# Designing a nanobody against Spt5

The target was transcription elongation factor Spt5 from Nitrososphaerota.

Target sequence, possibly a single domain: MSEQPIQKPRFFMVKVTAGQERNVARIIEGRITSPREGIYSILVLPGSKGYVFIEAESKERVSLITQGIRHVKARAIMPVKKEELMVHLLEKPAVEMLAVGDFVEIISGPFQGISGKVIRVDKPKNEVTIEPADAAFPLPISVPADQVRVVKQREV

Starting nanobody, numbered sequentially rather than by an antibody scheme: QVQLVESGGGLVQAGDSLTLSCAASGRTSGILVMGWFRQHPGKEREFVASIQSSNGRTYYADSVKGRFTISRDDVKNMVYLQMNSLKPEDTAVYYCAALVLEYIGGRRRHINYWGQGTQVTVSS

Predicted starting complex, target first:
């Protein structure tokens, strides 16, 4: 007689009308009356407009709990790997990881390969301004913050 | 290969305005940034202003903020430096500069080009 594998919780992404994520999550929460329903958590992530994430035993359980909710899109339920969900949970805007004085390398776009020191950080625009390391020709360059990586942090 | 030719320099009085021009020619499709540097007598070149082709972002040295404005005419491959409220300390040779992306043997190269310079003299 073989032992059955332990069922692991799965994560699902539910497509909803943008701006209704909290409302849909509250409706779903109100439908949960017992842990045995196979719904374990409900997540509304700040950067994920138009989606509600559900930890559940199966896609079928998610389908049942979301049935008839006005703002849930047709055919809206997609499984999400735990690793993909963790990226959404841990993602920070690239510009928040940068400071004036950091030494960075540009890793994409037409300036790829240029290294230099951050001289300005524009958080609202998600941009950084870099003074290239070539001192003979230090023209400042502005790029999206996600096109750079820190090579050496500024000295404290 | 890019060639940069400045024009518009001259002798002016303190408080006057002057517009410098820089014409870019040759393989200009790879120009990423254009700008201006200046060299005072007996001193090193210093940054004045720049404009980035991709996003139109401008950057100015503190000494010229509010007085100088850089602009670009993409059709003519021209860059302009409008200099207002000129002071005797603005006296210098002004150089046009460009950062250019080129592909040499399939490899990316960032190459800096300089013009020959144009004299600006501001008398008191």

Every structure and binding outcome described here was predicted by computation, not measured.

## 1. G35->R

The first change put arginine at binder G35, a CDR1 glycine that only grazed target L139. The mutant was predicted to bind far more weakly than the starting nanobody, which remained the working design. No reliable binding pose emerged, probably because a long, charged side chain could not fit beside this hydrophobic surface.

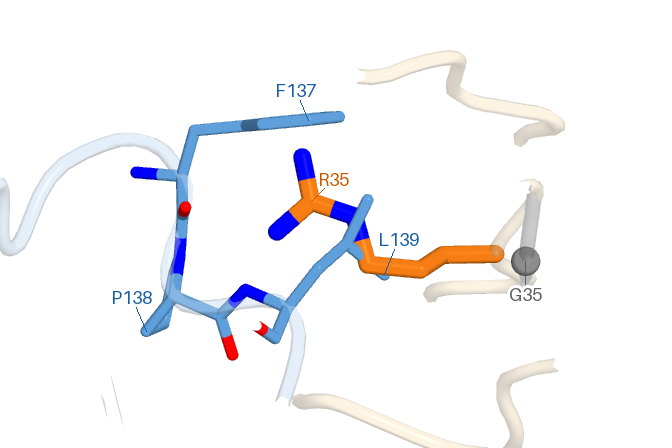
G35->R laid onto the earlier design's pose, with the old residue gray, the new one orange, and target F137, P138 and L139 blue. In every panel, a dashed line is a polar contact in that particular model; only those that persist from model to model count as bonds in the text.

## 2. R57->N

In the binder's CDR2, R57 formed a salt bridge with target E127 while lying against the like-charged target K125. Asparagine was expected to leave affinity about the same and was not adopted. It hydrogen-bonded to E127, so losing the salt bridge may have been balanced by that bond and by relief from repulsion.

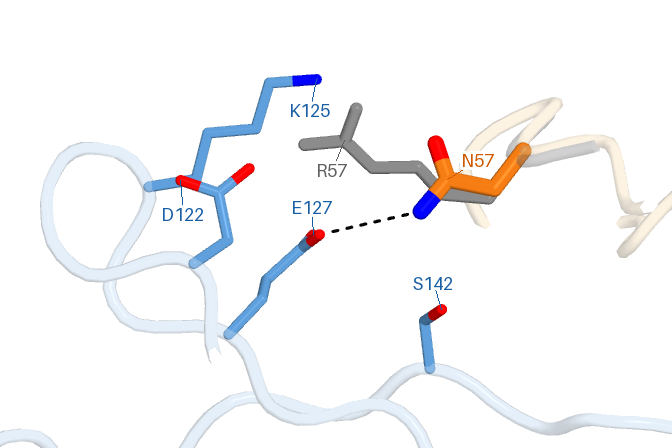
R57->N with target D122, K125, E127 and S142.

## 3. Q52->M

Binder Q52, also in CDR2, touched target F111 and S142 and hydrogen-bonded to the S142 backbone. Methionine was predicted to diminish binding, so glutamine stayed. M52 kept both neighbors and reached target I141, while binder W114 picked up target P138. In this setting, the extra packing apparently did not repay the lost hydrogen bond.

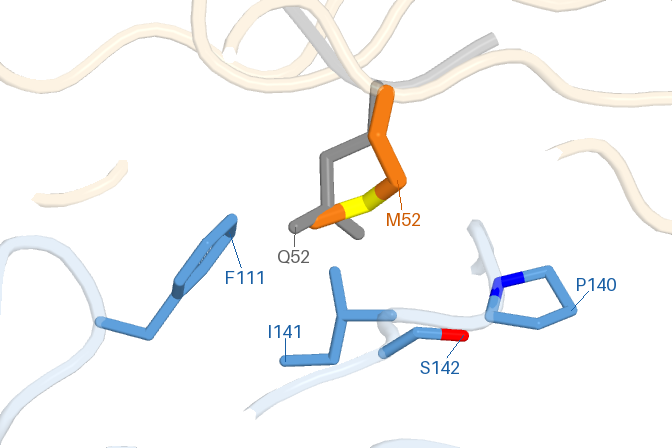
Q52->M with target F111, P140, I141 and S142.

## 4. L99->I

The binder's CDR3 residue L99 rested against target F111. With isoleucine there, the mutant was predicted to bind about as tightly, and it was set aside. I99 touched target F137 and L139 instead, and binder N112 met target A136, hydrogen-bonding to its backbone. The exchange of contacts seemed roughly even.

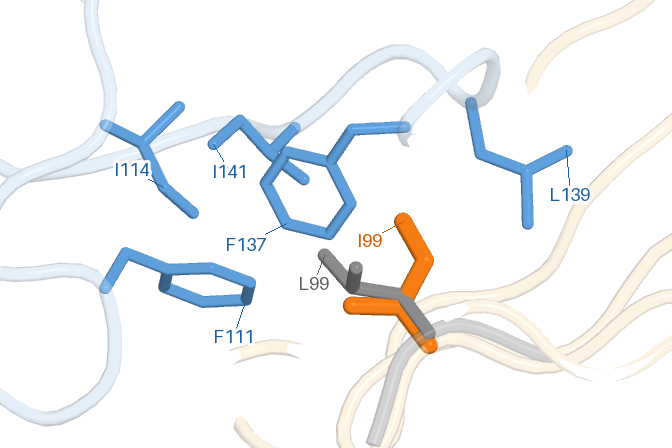
L99->I with target F111, I114, F137, L139 and I141.

## 5. L99->K

Lysine next replaced the same binder leucine beside target F111. This change was expected to enhance affinity, and it entered the working design. K99 lay against target I114 and F137 without forming a salt bridge. Its flexible hydrocarbon stem may have spanned these residues better than a branched side chain, while leaving the charged tip accessible to water.

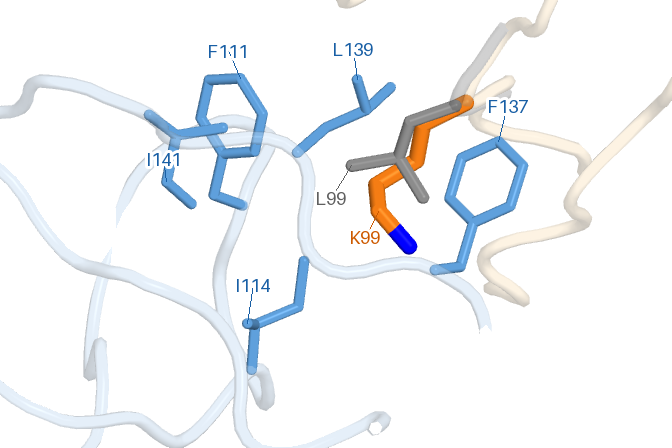
L99->K with target F111, I114, F137, L139 and I141.

## 6. Q52->F

In the updated working design, binder Q52 touched target F111 and still hydrogen-bonded to the backbone of target S142. Phenylalanine was predicted to diminish binding sharply and was rejected. It contacted target F111, I141 and S142, just as methionine had. A rigid ring probably fitted this space poorly, adding to the cost of the missing hydrogen bond.

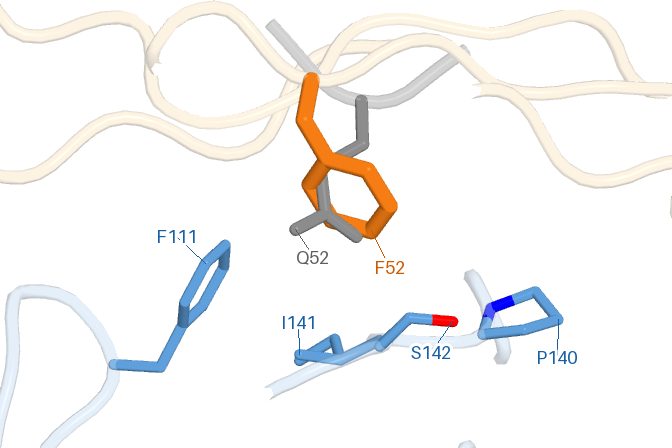
Q52->F with target F111, P140, I141 and S142.

## 7. N112->V

Binder N112, in CDR3, hydrogen-bonded to target D134 and leaned on target F137. The change to valine was expected to reduce affinity greatly, and asparagine was retained. V112 still touched F137 but could not bond to D134, and binder K99 lost contact with target I114. Both the loss of polarity and a disturbance of the loop by the branched side chain may have contributed.

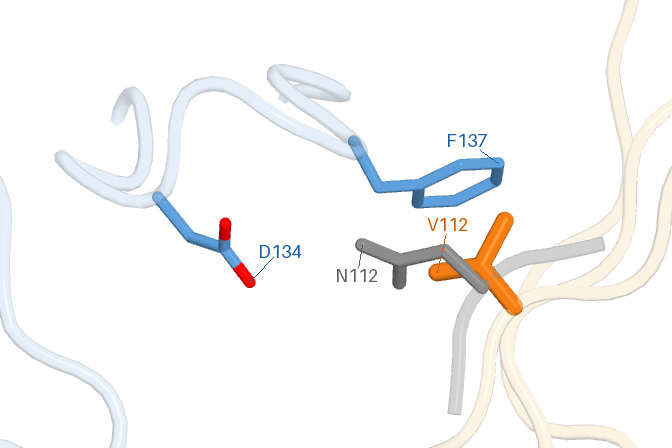
N112->V with target D134 and F137.

## 8. A97->R

At the base of CDR3, the methyl group of binder A97 sat against target F137. The arginine mutant was predicted to bind much more weakly and was discarded. It could not be placed on the target with confidence, so its contacts were unknown. Crowding and burial of a charge were plausible causes.

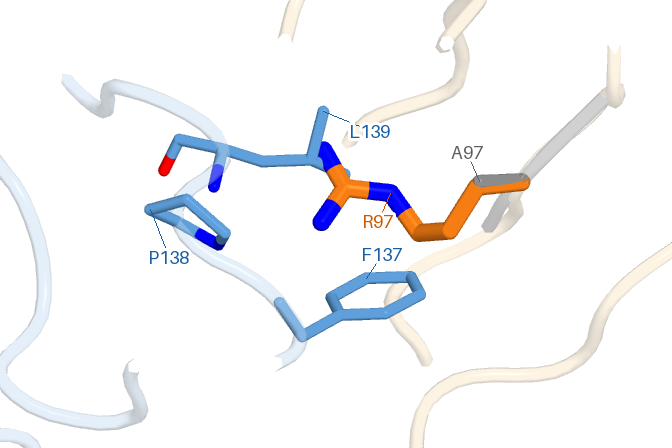
A97->R laid onto the earlier design's pose, with target F137, P138 and L139.

## 9. S50->T

Binder S50, in CDR2, touched target L139. Threonine was predicted to boost binding and joined K99 in the working design. T50 contacted target L139 and P140 and hydrogen-bonded to the P140 backbone. Binder V33 and Q52 also reached target I141, and the backbone of binder T58 bonded to target R120. The added methyl group may have oriented the hydroxyl and helped the surrounding surface settle closer.

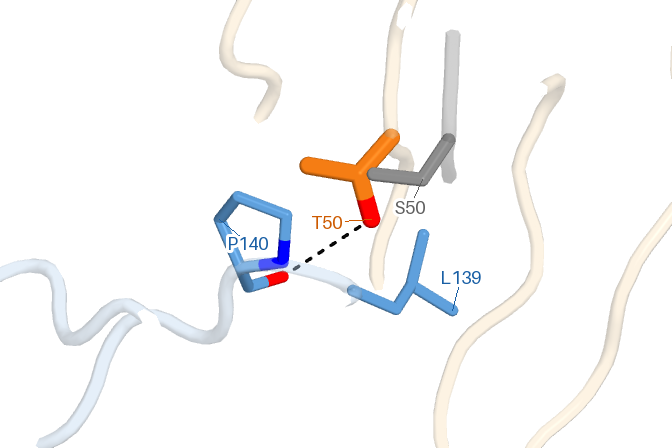
S50->T with target L139 and P140.

## 10. G35->I

Binder G35, still in only faint contact with target L139, was changed to isoleucine. This was expected to reduce affinity severely, so glycine remained. As with arginine, no dependable pose was found. Since a hydrophobic side chain also fared badly, lack of room was a likelier explanation than charge alone.

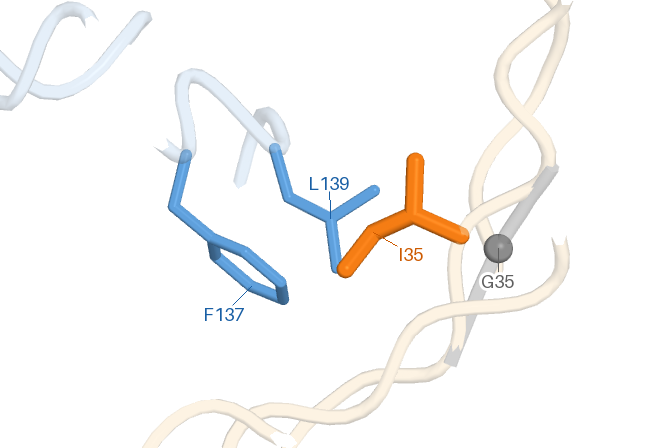
G35->I laid onto the earlier design's pose, with target F137 and L139.

## 11. Q52->M

Methionine was tried again at binder Q52, which now touched target F111, I141 and S142 and bonded to the S142 backbone. This time the mutant was predicted to bind more tightly, and it became the working design. M52 kept the same neighbors without the hydrogen bond, and binder N112 lost its bond to target D134, so the contacts alone did not explain the gain.

The background differed from that of mutant 3 by K99 and T50. Either or both may have seated the interface so that a flexible, nonpolar side chain fitted better.

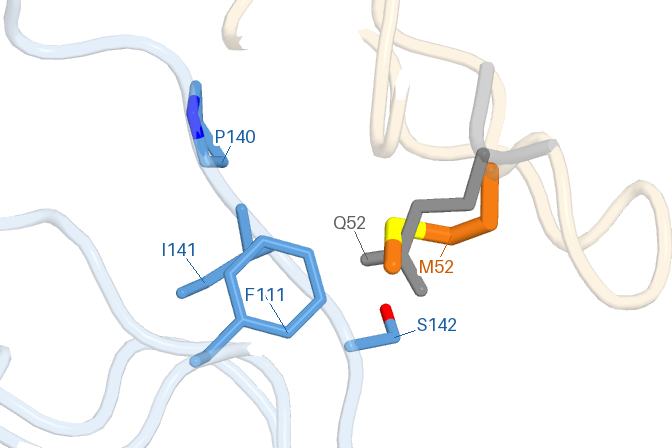
Q52->M with target F111, P140, I141 and S142.

## 12. R57->T

Binder R57 now lay against target K125, E127 and S142, with its salt bridge to E127 intact. Threonine was predicted to make little difference to binding and was not kept. T57 touched S142, and both it and binder N55 hydrogen-bonded to E127. These neutral bonds may have stood in for the salt bridge.

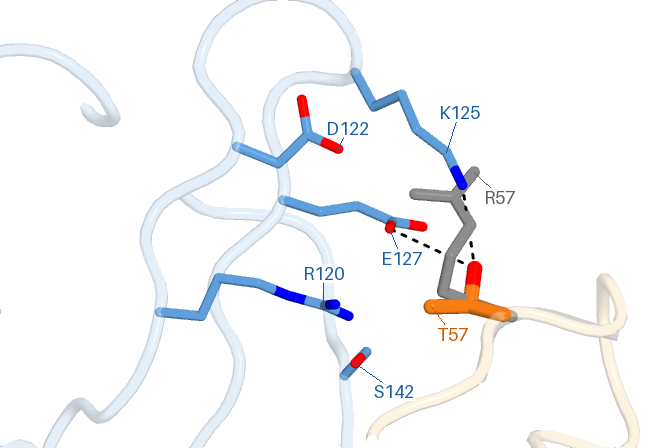
R57->T with target R120, D122, K125, E127 and S142.

## 13. N55->G

Glycine replaced binder N55, a CDR2 residue that just brushed target E127. Expected affinity hardly moved, and the working design stood. G55 made no lasting target contact, while binder R57 left target S142 and came near the positive target R120. The asparagine side chain evidently contributed little.

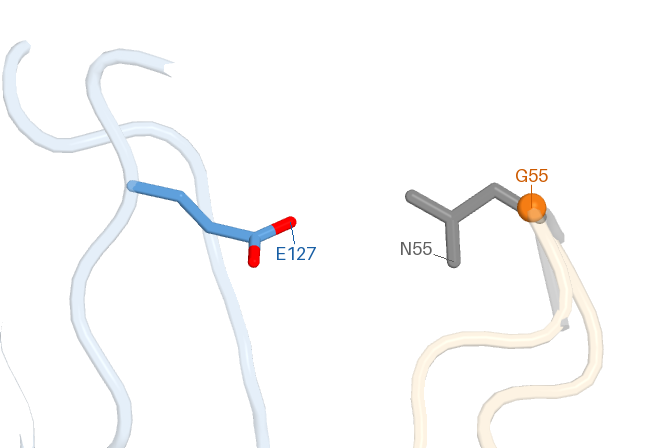
N55->G with target E127.

## 14. N112->W

By this stage binder N112 touched target F137 without bonding to target D134. Tryptophan was predicted to diminish binding drastically and was dropped. The mutant had no trustworthy pose. Together with the valine result, this suggested that the position needed asparagine's compact shape or polarity even when the hydrogen bond was absent.

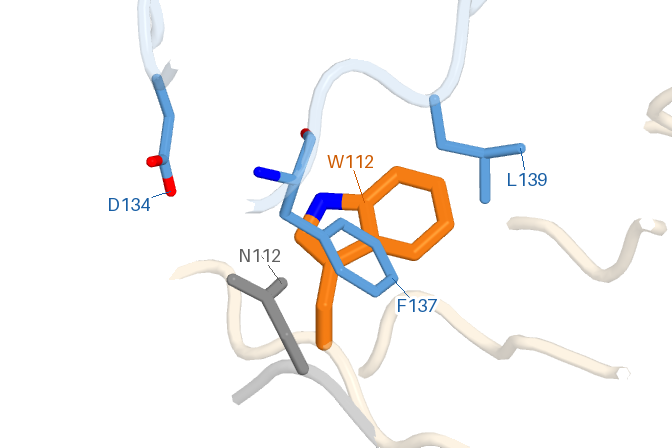
N112->W laid onto the earlier design's pose, with target D134, F137 and L139.

## 15. R57->I

Isoleucine was placed at binder R57, which contacted target K125 and S142 and paired with target E127. The mutant was predicted to bind about as well as the working design, which kept arginine. I57 touched E127 and S142 with no polar bond. The salt bridge therefore seemed to offer little net benefit, perhaps because K125 repelled the same charge that E127 attracted.

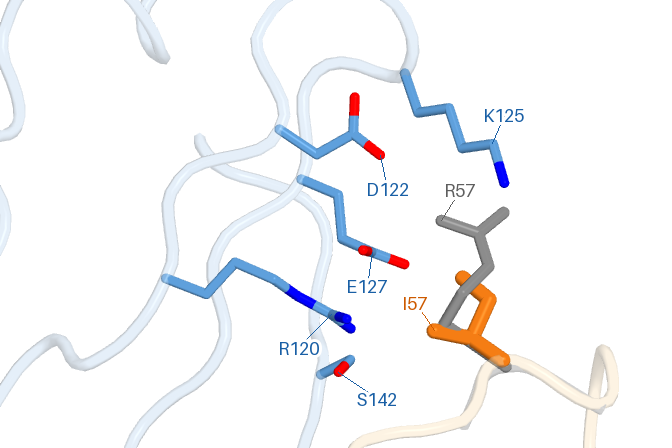
R57->I with target R120, D122, K125, E127 and S142.

## 16. S54->D

Binder S54, in CDR2, had no persistent contact with the target. Aspartate was expected neither to enhance nor to reduce affinity appreciably, and serine stayed. D54 also found no partner, so its charge probably sat in solvent, too distant to matter.

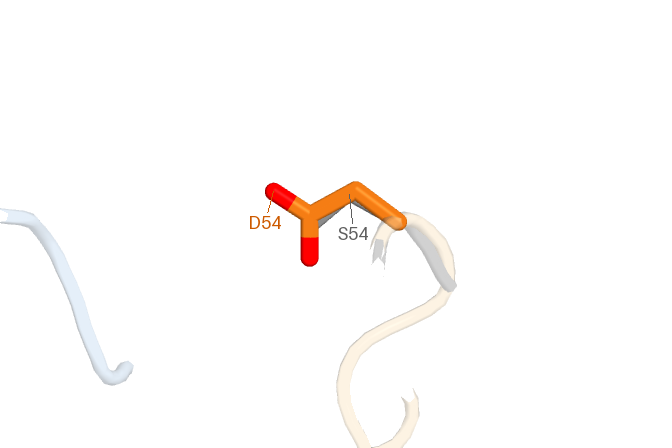
S54->D, with no target residue close enough to be drawn.

## 17. I111->V

Binder I111 lay between the contacting CDR3 residues H110 and N112 but did not itself engage the target. Shortening it to valine left predicted binding essentially unchanged, and the change was not carried forward. V111 made no stable contact either, presumably because this side chain pointed away from the interface.

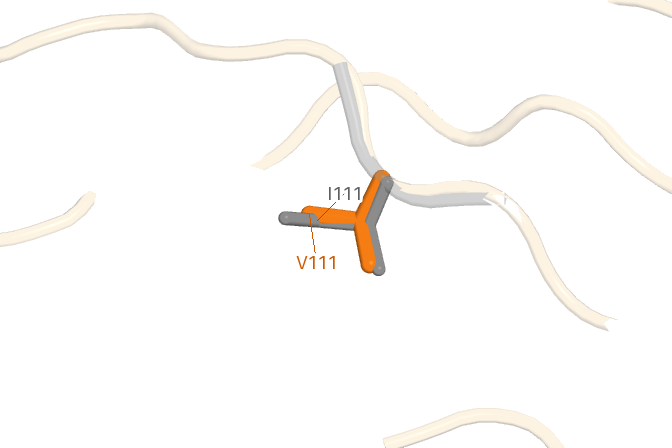
I111->V, with no target residue close enough to be drawn.

## 18. Y59->D

In CDR2, binder Y59 lay across target I119, R120, T129 and P140. With aspartate, the mutant was predicted to bind more weakly, so tyrosine was retained. D59 formed a salt bridge with R120 but gave up the ring's packing. Binder T58 also lost its backbone bond to R120, and binder R57 its contact with target S142. The new charge pair apparently could not replace a broad contact surface.

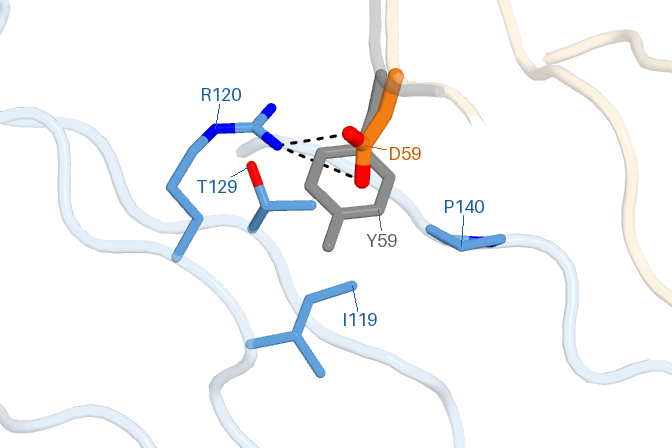
Y59->D with target I119, R120, T129 and P140.

## The final design and what the target wants

The best design was mutant 11, carrying S50->T + Q52->M + L99->K. It was predicted to bind far more tightly than the starting nanobody, with a confidently modelled interface.

Final sequence: QVQLVESGGGLVQAGDSLTLSCAASGRTSGILVMGWFRQHPGKEREFVATIMSSNGRTYYADSVKGRFTISRDDVKNMVYLQMNSLKPEDTAVYYCAAKVLEYIGGRRRHINYWGQGTQVTVSS

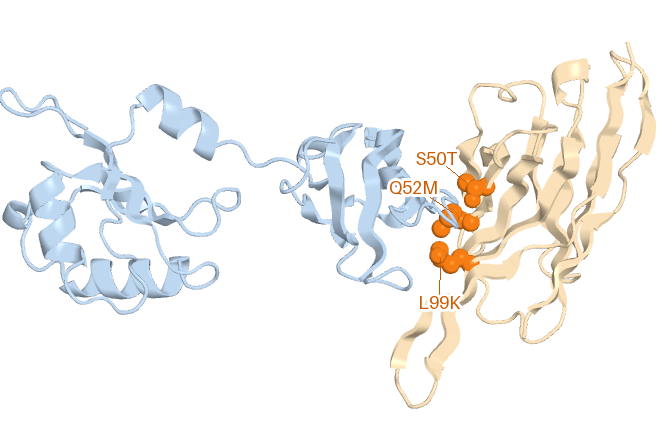
The final complex, with the target pale blue, the binder pale orange, and side chains that differ from the start as orange spheres.

The predictions favored a binder that covered the target's hydrophobic surface around P110, F111 and I114 and along F137 to I141. Binder L32, V33, L101 and H110 contributed here, as did framework F37, F47 and W114, while binder R108 and H110 hydrogen-bonded to the backbone of the target's G109–P110 loop. These positions were never varied, so their individual worth remained untested.

Among the binder positions tested, the predictions favored threonine at 50 to meet the backbone of target P140, long and unbranched lysine at 99 across target F111, I114 and F137, and tyrosine at 59 for broad packing. Flexible methionine was preferred at 52, but only once T50 and K99 were present. Near target F137 and L139, the preference was for small binder residues: G35, A97 and the polar N112.

The changes to avoid, by these predictions, were bulk at binder positions 35 and 97, valine or tryptophan at 112, phenylalanine at 52, and trading the ring at 59 for a salt bridge. Binder positions 54, 55, 57 and 111 tolerated the changes tried but offered no predicted gain.